# Designing a nanobody against UPF0235 protein KDA68_10360

The target is UPF0235 protein KDA68_10360, from a Planctomycetaceae bacterium.

Target sequence: MSDLPPYLEAHPDGVLVTVQARAGGSRNAITETQGDALKMMVTQVPEKGKANKVLCEVLARGLGLRKSQVELISGETSPRKKFLIRGTTVDELALRLASN

Starting nanobody, numbered sequentially along the chain: QVQLVESGGGLVQAGGSLRLACIASGRTLRLGQDAWFRQAPGKEREFVAAIRRFSGRTYYGESVKGRFTISRDNAKNTVYLQMNRLKPEDTAVYFCAAIDVIILDDPRPEDYRFWGQGTQVTVSS

A model of the two together, with the target as the first chain:
Amino acid sequence: MSDLPPYLEAHPDGVLVTVQARAGGSRNAITETQGDALKMMVTQVPEKGKANKVLCEVLARGLGLRKSQVELISGETSPRKKFLIRGTTVDELALRLASN
Amino acid sequence: QVQLVESGGGLVQAGGSLRLACIASGRTLRLGQDAWFRQAPGKEREFVAAIRRFSGRTYYGESVKGRFTISRDNAKNTVYLQMNRLKPEDTAVYFCAAIDVIILDDPRPEDYRFWGQGTQVTVSS
Repeated sequence: MSDLPPYLEAHPDGVLVTVQARAGGSRNAITETQGDALKMMVTQVPEKGKANKVLCEVLARGLGLRKSQVELISGETSPRKKFLIRGTTVDELALRLASN
Repeated sequence: QVQLVESGGGLVQAGGSLRLACIASGRTLRLGQDAWFRQAPGKEREFVAAIRRFSGRTYYGESVKGRFTISRDNAKNTVYLQMNRLKPEDTAVYFCAAIDVIILDDPRPEDYRFWGQGTQVTVSS
């Protein structure tokens, strides 16, 4: 219970993931932090709709999820975003993210 | 401070096999990736294989695909490179590399922050 990453929250439809995003970077990358957000960088330049779709794809690929499982729920025009991951639970996803 | 130590290099006949190991100390993050690179005399460092620690997804350079297998033992904090059907052109110093970031683009040496000292692999004809 106390090991739940702070960037994960339970949601009725799955798991919410809080992300701090940066578009137009040099690489597509995901960095785990000790804070309340995963840091993400994507090479897609900031253009409405395009960067957000790439973020969903990068998040899904980075965490070993299907693209259809990941939906942007809030922060469409903000670097701080929340994604809903369907088809999993907070316990299952947290277990995959837990350090040894 | 992460320290990487390679082992398992040596001399082997063409067609043979070797298994390299890279033991990491000081690492605590699950989101990240480990890689093997190699450098033959007079050539630039070449990507060999990478593995994402969290998902276990693997990537291979075209010249080794189907012959080499990267794997990871999380309990021992160790990454392995199983090299089968070795050829003389596989002769190189093999370097273990690591970073605590998932990189989704093609791997480049400049993406990795931590490096081992390398282990020599020599494949005789």

All structures here are computed, and each mutation's effect is inferred from the modelled interface rather than measured.

## CDR1 and CDR3 at the target's surface

What does Arg30Asn/Val101Thr do to the starting nanobody?

Predicted affinity rises. In CDR1, Arg30 lies against the target's Leu97, Ala98 and Ser99. The shorter Asn30 keeps the Leu97 contact, and its backbone hydrogen-bonds to target Glu32. In CDR3, Thr101 rests on target Thr31 as valine does, but its hydroxyl also allows a hydrogen bond. Either mutation could be responsible, and both go forward in the current lead.

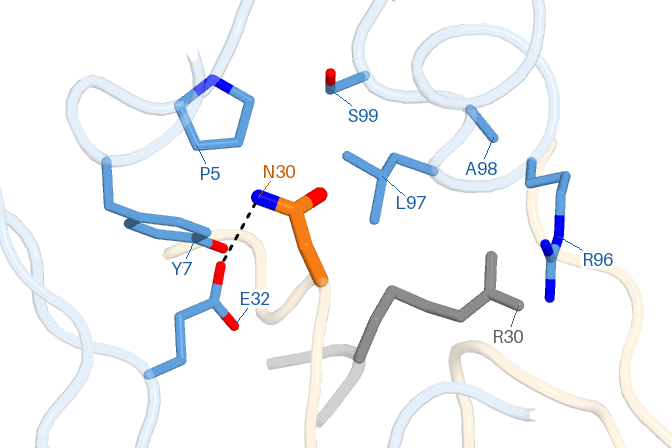
Arg30Asn near target Glu32 and Leu97, with the old side chain gray, the new one orange and target residues blue. Here and below, any dashes link polar atoms that lie close in one sampled model; the text follows the consensus of the predictions, so the two can differ.

How does the nanobody respond to Asn30Leu?

Predicted binding is weaker. Leucine preserves the backbone bond to target Glu32 and leans on both Glu32 and Leu97, but the binder's neighboring Leu31 loses contact with target Leu63. A hydrophobic side chain here may disturb how the loop sits, so Asn30 stays.

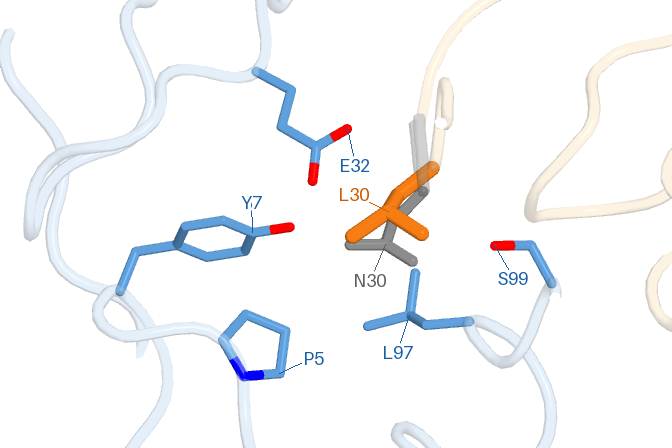
Asn30Leu beside target Glu32, Leu97 and Ser99.

What happens with Leu104Val in CDR3?

Predicted affinity falls. Leu104 pairs its backbone with target Asn28 and reaches the helix bearing Val58 and Arg61. Valine keeps these contacts and adds a backbone bond to Arg61, but the nanobody shifts, and its Asn30 loses hold of target Glu32 and Leu97. The shorter side chain may reach the helix only at CDR1's expense.

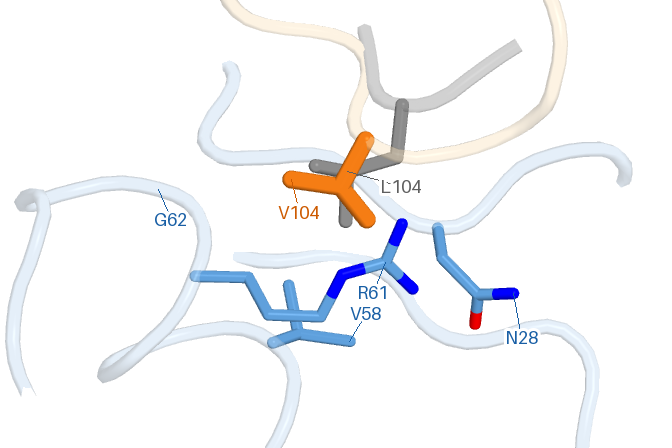
Leu104Val among target Asn28, Val58, Arg61 and Gly62.

What about Arg27Phe in the binder's CDR1?

This trial weakens predicted binding. The arginine rests against target Gln34, whereas phenylalanine finds no lasting partner. The nanobody moves, again pulling its Asn30 away from target Glu32 and Leu97. A long polar side chain seems better suited to this spot than an aromatic ring.

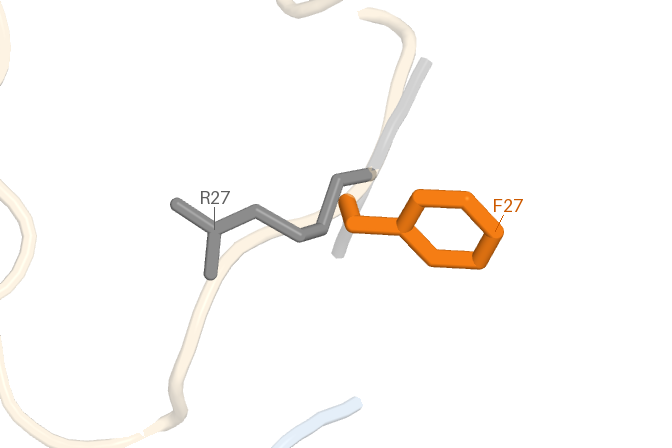
Arg27Phe, with the old binder overlaid on the new pose and no target residue near enough to draw.

What is the effect of Leu104Pro?

Predicted affinity falls sharply. The model cannot place this variant reliably, so there are no new contacts to compare. Proline lacks a backbone NH and restricts the chain's shape, which could disrupt the pairing that Leu104 makes with target Asn28. The current lead keeps leucine.

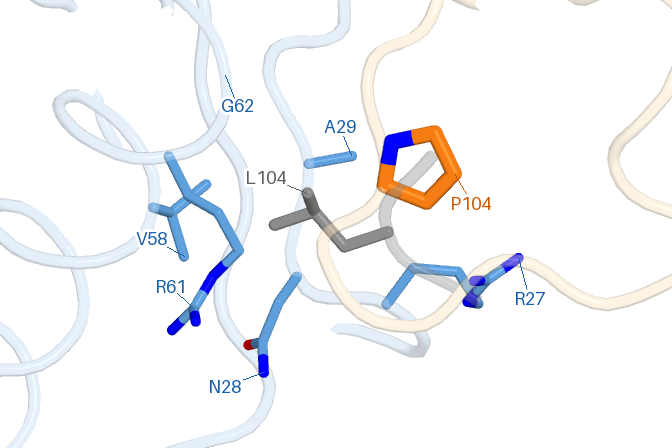
Leu104Pro with target Asn28, Val58 and Arg61.

## Around target Glu32, Thr31 and Arg61

How does Leu29Ser/Arg57Ser fare?

Predicted binding is much stronger. The binder's Leu29 only grazes target Glu32, while serine hydrogen-bonds to it, a natural match of hydroxyl and carboxylate. The binder's Asn30 trades its own bond with Glu32 for bonds to the backbone of target Arg96 and Ala98. Position 57 in CDR2 has no stable contact before or after. The contacts point toward Ser29, but it is not tested alone, and both mutations join the current lead.

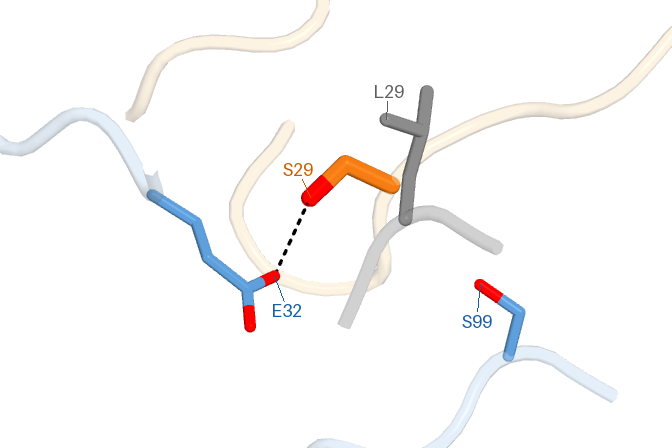
Leu29Ser next to target Glu32 and Ser99.

What comes of Asp100Arg in CDR3?

Predicted affinity drops. The aspartate only brushes target Thr31, and arginine brushes Thr31 and Glu32 without forming a salt bridge. The binder's Asn30 even gains a hydrogen bond to target Asn100, so the contacts do not explain the decline. Asp100 remains.

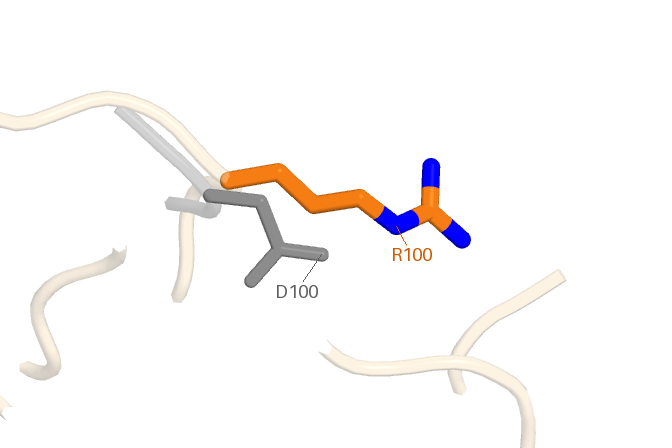
Asp100Arg, with no target residue close enough to be shown.

And Arg52Asn in CDR2?

Predicted affinity rises. The binder's Arg52 holds a positive charge close to target Arg61. Asparagine removes that pairing of like charges and hydrogen-bonds to the backbone of target Gly62. Relief from repulsion and the new bond probably outweigh the loss of a salt bridge between binder Asp105 and target Arg27. Asn52 enters the current lead.

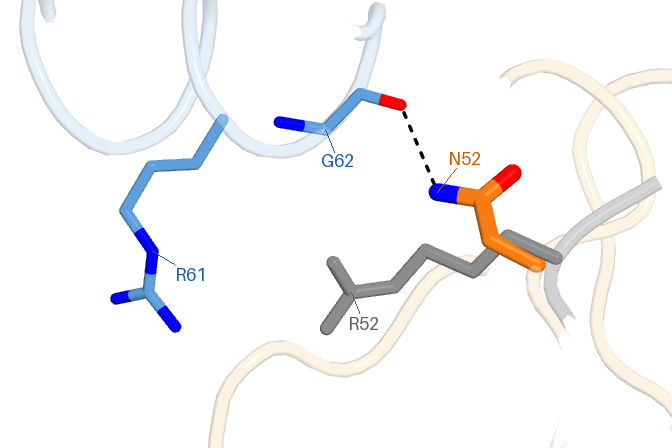
Arg52Asn facing target Arg61 and Gly62.

## The target's Leu97 patch and Arg27 loop

What does Phe54Val/Asp106Leu change?

Predicted binding is about the same. In CDR2, Phe54 covers target Leu63, Leu93, Arg96 and Leu97, whereas valine reaches only Leu63 and Leu97. In CDR3, Leu106 loses the backbone bond that Asp106 makes to target Arg27. New backbone bonds from CDR1 to target Leu97 and Ser99 may compensate. Neither mutation is carried forward.

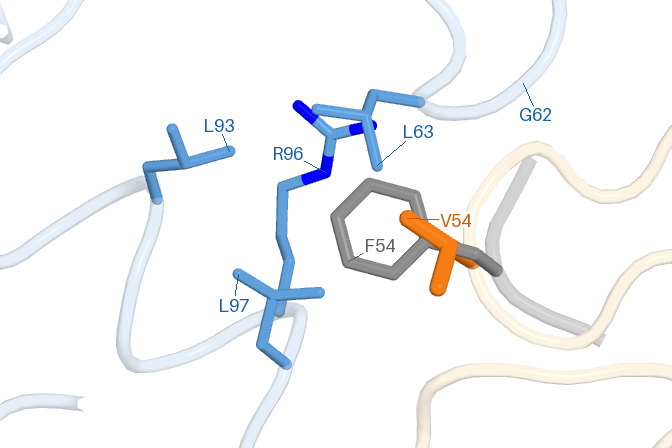
Phe54Val at target Leu63, Leu93, Arg96 and Leu97.

How does Ser29Pro/Asp111Arg turn out?

Predicted binding is far weaker. Proline gives up the serine's hydrogen bond to target Glu32 and merely grazes Ser99. In CDR3, Asp111 forms a salt bridge with target Arg27; arginine bonds to the backbone of target Ser26 but sets like charges side by side. Both mutations are plausible culprits, and their shares cannot be separated.

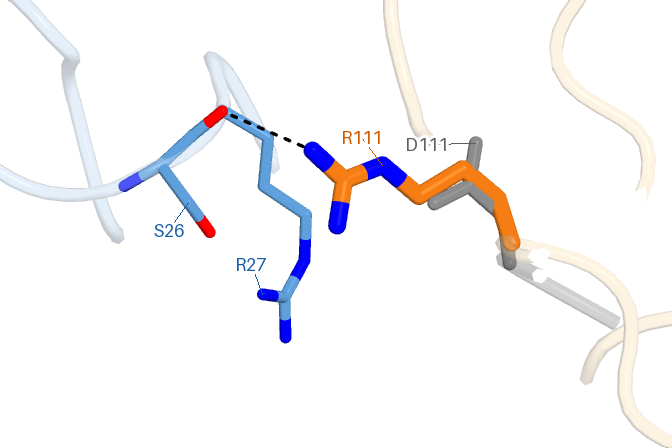
Asp111Arg near target Ser26 and Arg27.

What follows from Asn30Phe?

Predicted affinity falls. The ring spreads across target Pro5, Glu32 and Leu97, and the residue's backbone bonds to Glu32. Phenylalanine's side chain, however, cannot replace the asparagine's hydrogen bonds to the backbone of target Arg96 and Ala98. The broader contact apparently does not repay their loss.

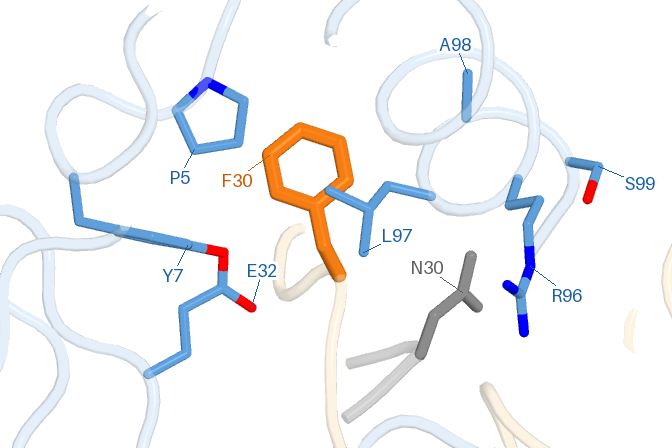
Asn30Phe among target Pro5, Glu32, Arg96, Leu97 and Ala98.

## CDR3 along the target's strand, with CDR1 alongside

What happens with Ile102Thr?

Predicted affinity falls steeply. Ile102 pairs its backbone with Ile30 in the target's strand and sits against Gly62 in the helix. Threonine loses the pairing and makes only glancing contact. CDR1 loosens too, giving up bonds to target Glu32 and Arg96. A hydrophobic side chain here probably holds the backbone in position and steadies the wider interface.

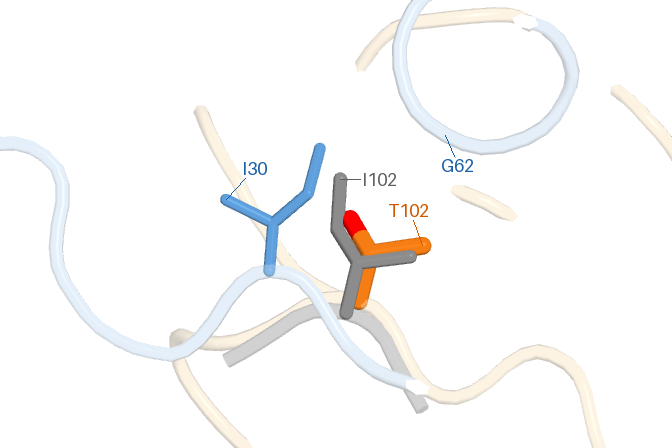
Ile102Thr beside target Ile30 and Gly62.

How does Ile102Val/Pro107Ile compare with the current lead?

Predicted binding is weaker. Valine, still hydrophobic, preserves the backbone pairing with target Ile30 that threonine loses, but no longer reaches Gly62. The binder's Pro107 has only a faint contact with target Arg27, and isoleucine has no steady one. The cost could come from the shorter side chain at 102 or from losing proline's rigidity.

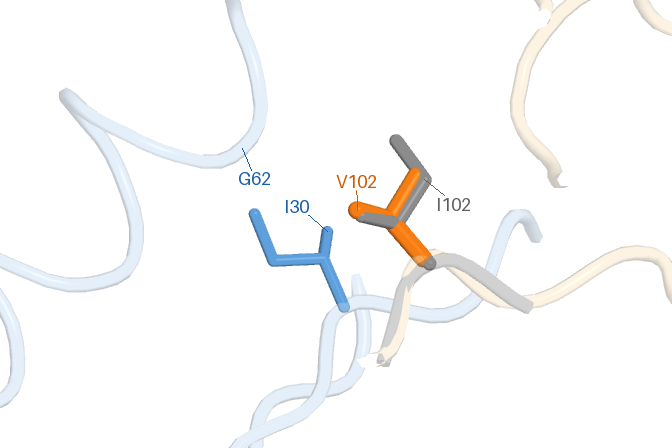
Ile102Val with target Ile30 and Gly62.

What is the result of Asn30Glu/Asp111His?

Predicted affinity drops a long way, and the model finds no dependable arrangement for the complex. Glutamate cannot donate hydrogen bonds to the backbone of target Arg96 and Ala98 as asparagine can, and histidine removes the negative charge that pairs with target Arg27. These explanations rest on the old contacts, and neither mutation can be singled out.

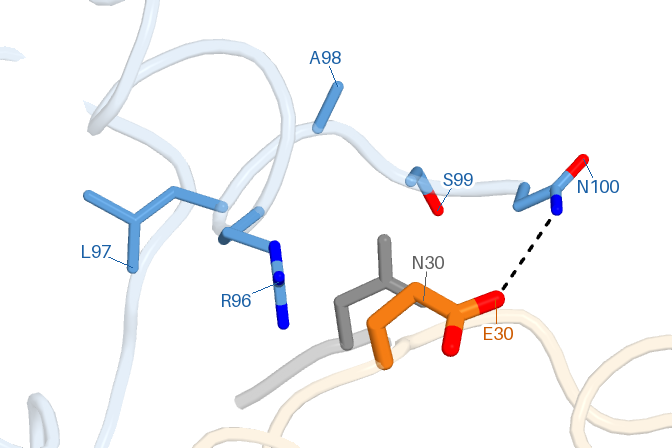
Asn30Glu near target Arg96, Leu97, Ala98 and Ser99.

What does Thr28Ser/Leu104Phe do?

It lowers predicted affinity. In CDR1, Ser28 loses the backbone bond that Thr28 makes to target Ser99. Phe104 extends its contacts to target Ala29 and Ile30 but forfeits leucine's backbone bonds to Asn28 and Arg61. The binder's adjacent Asp105 also lets go of target Asn28. The ring may be too bulky for the backbones to meet, though Ser28 could share the blame.

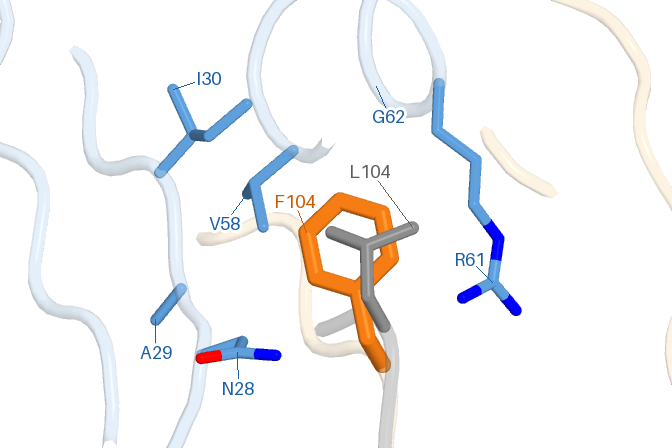
Leu104Phe among target Asn28, Ala29, Ile30, Val58, Arg61 and Gly62.

What about Asn30Tyr?

Predicted binding weakens. Tyrosine lies against target Leu97 and Ala98, but despite its hydroxyl it does not reproduce the asparagine's bonds to the backbone of Arg96 and Ala98. As with phenylalanine, the salt bridge from binder Asp105 to target Arg27 returns without rescuing the variant. The site seems to suit a compact amide.

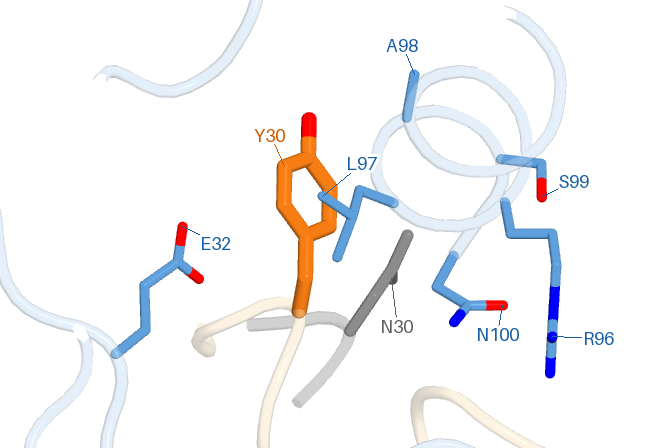
Asn30Tyr near target Glu32, Arg96, Leu97 and Ala98.

## What this target wants from a binder

The best design overall carries Leu29Ser/Arg30Asn/Arg52Asn/Arg57Ser/Val101Thr. Its predicted binding is much stronger than the starting nanobody's, and its interface is modelled with confidence.

Final sequence: QVQLVESGGGLVQAGGSLRLACIASGRTSNLGQDAWFRQAPGKEREFVAAINRFSGSTYYGESVKGRFTISRDNAKNTVYLQMNRLKPEDTAVYFCAAIDTIILDDPRPEDYRFWGQGTQVTVSS

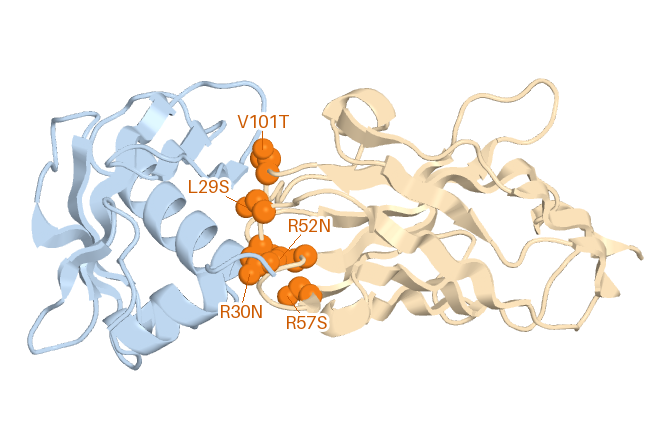
The whole final complex, with the target pale blue, the binder pale orange and side chains that differ from the start as orange spheres.

The predictions favor a CDR3 that pairs its backbone with target Asn28 and Ile30, supported by the medium-sized hydrophobic side chains of Leu104 and Ile102 against the helix from Val58 to Gly62. Nearby, binder Asp105 hydrogen-bonds to target Asn28, and Asp111 offers a negative charge to target Arg27. In CDR2, Phe54 covers the target's Leu63 and Leu97 patch, although valine is tolerated in the one combination tried.

Around these anchors, the predictions favor small, uncharged polar residues: binder Ser29 for target Glu32, Asn30 for the backbone of Arg96 and Ala98, Asn52 for the backbone of Gly62, and Thr101 for Thr31. The evidence for Ser29 and Thr101 comes only from paired mutations.

They disfavor hydrophobic or aromatic side chains at binder position 30, phenylalanine at 27, arginine at 100, threonine at 102, and valine or proline at 104. Positive charge facing target Arg61, and probably Arg27, is also best avoided. Here, extra surface contact generally does not make up for lost hydrogen bonds to the target's backbone.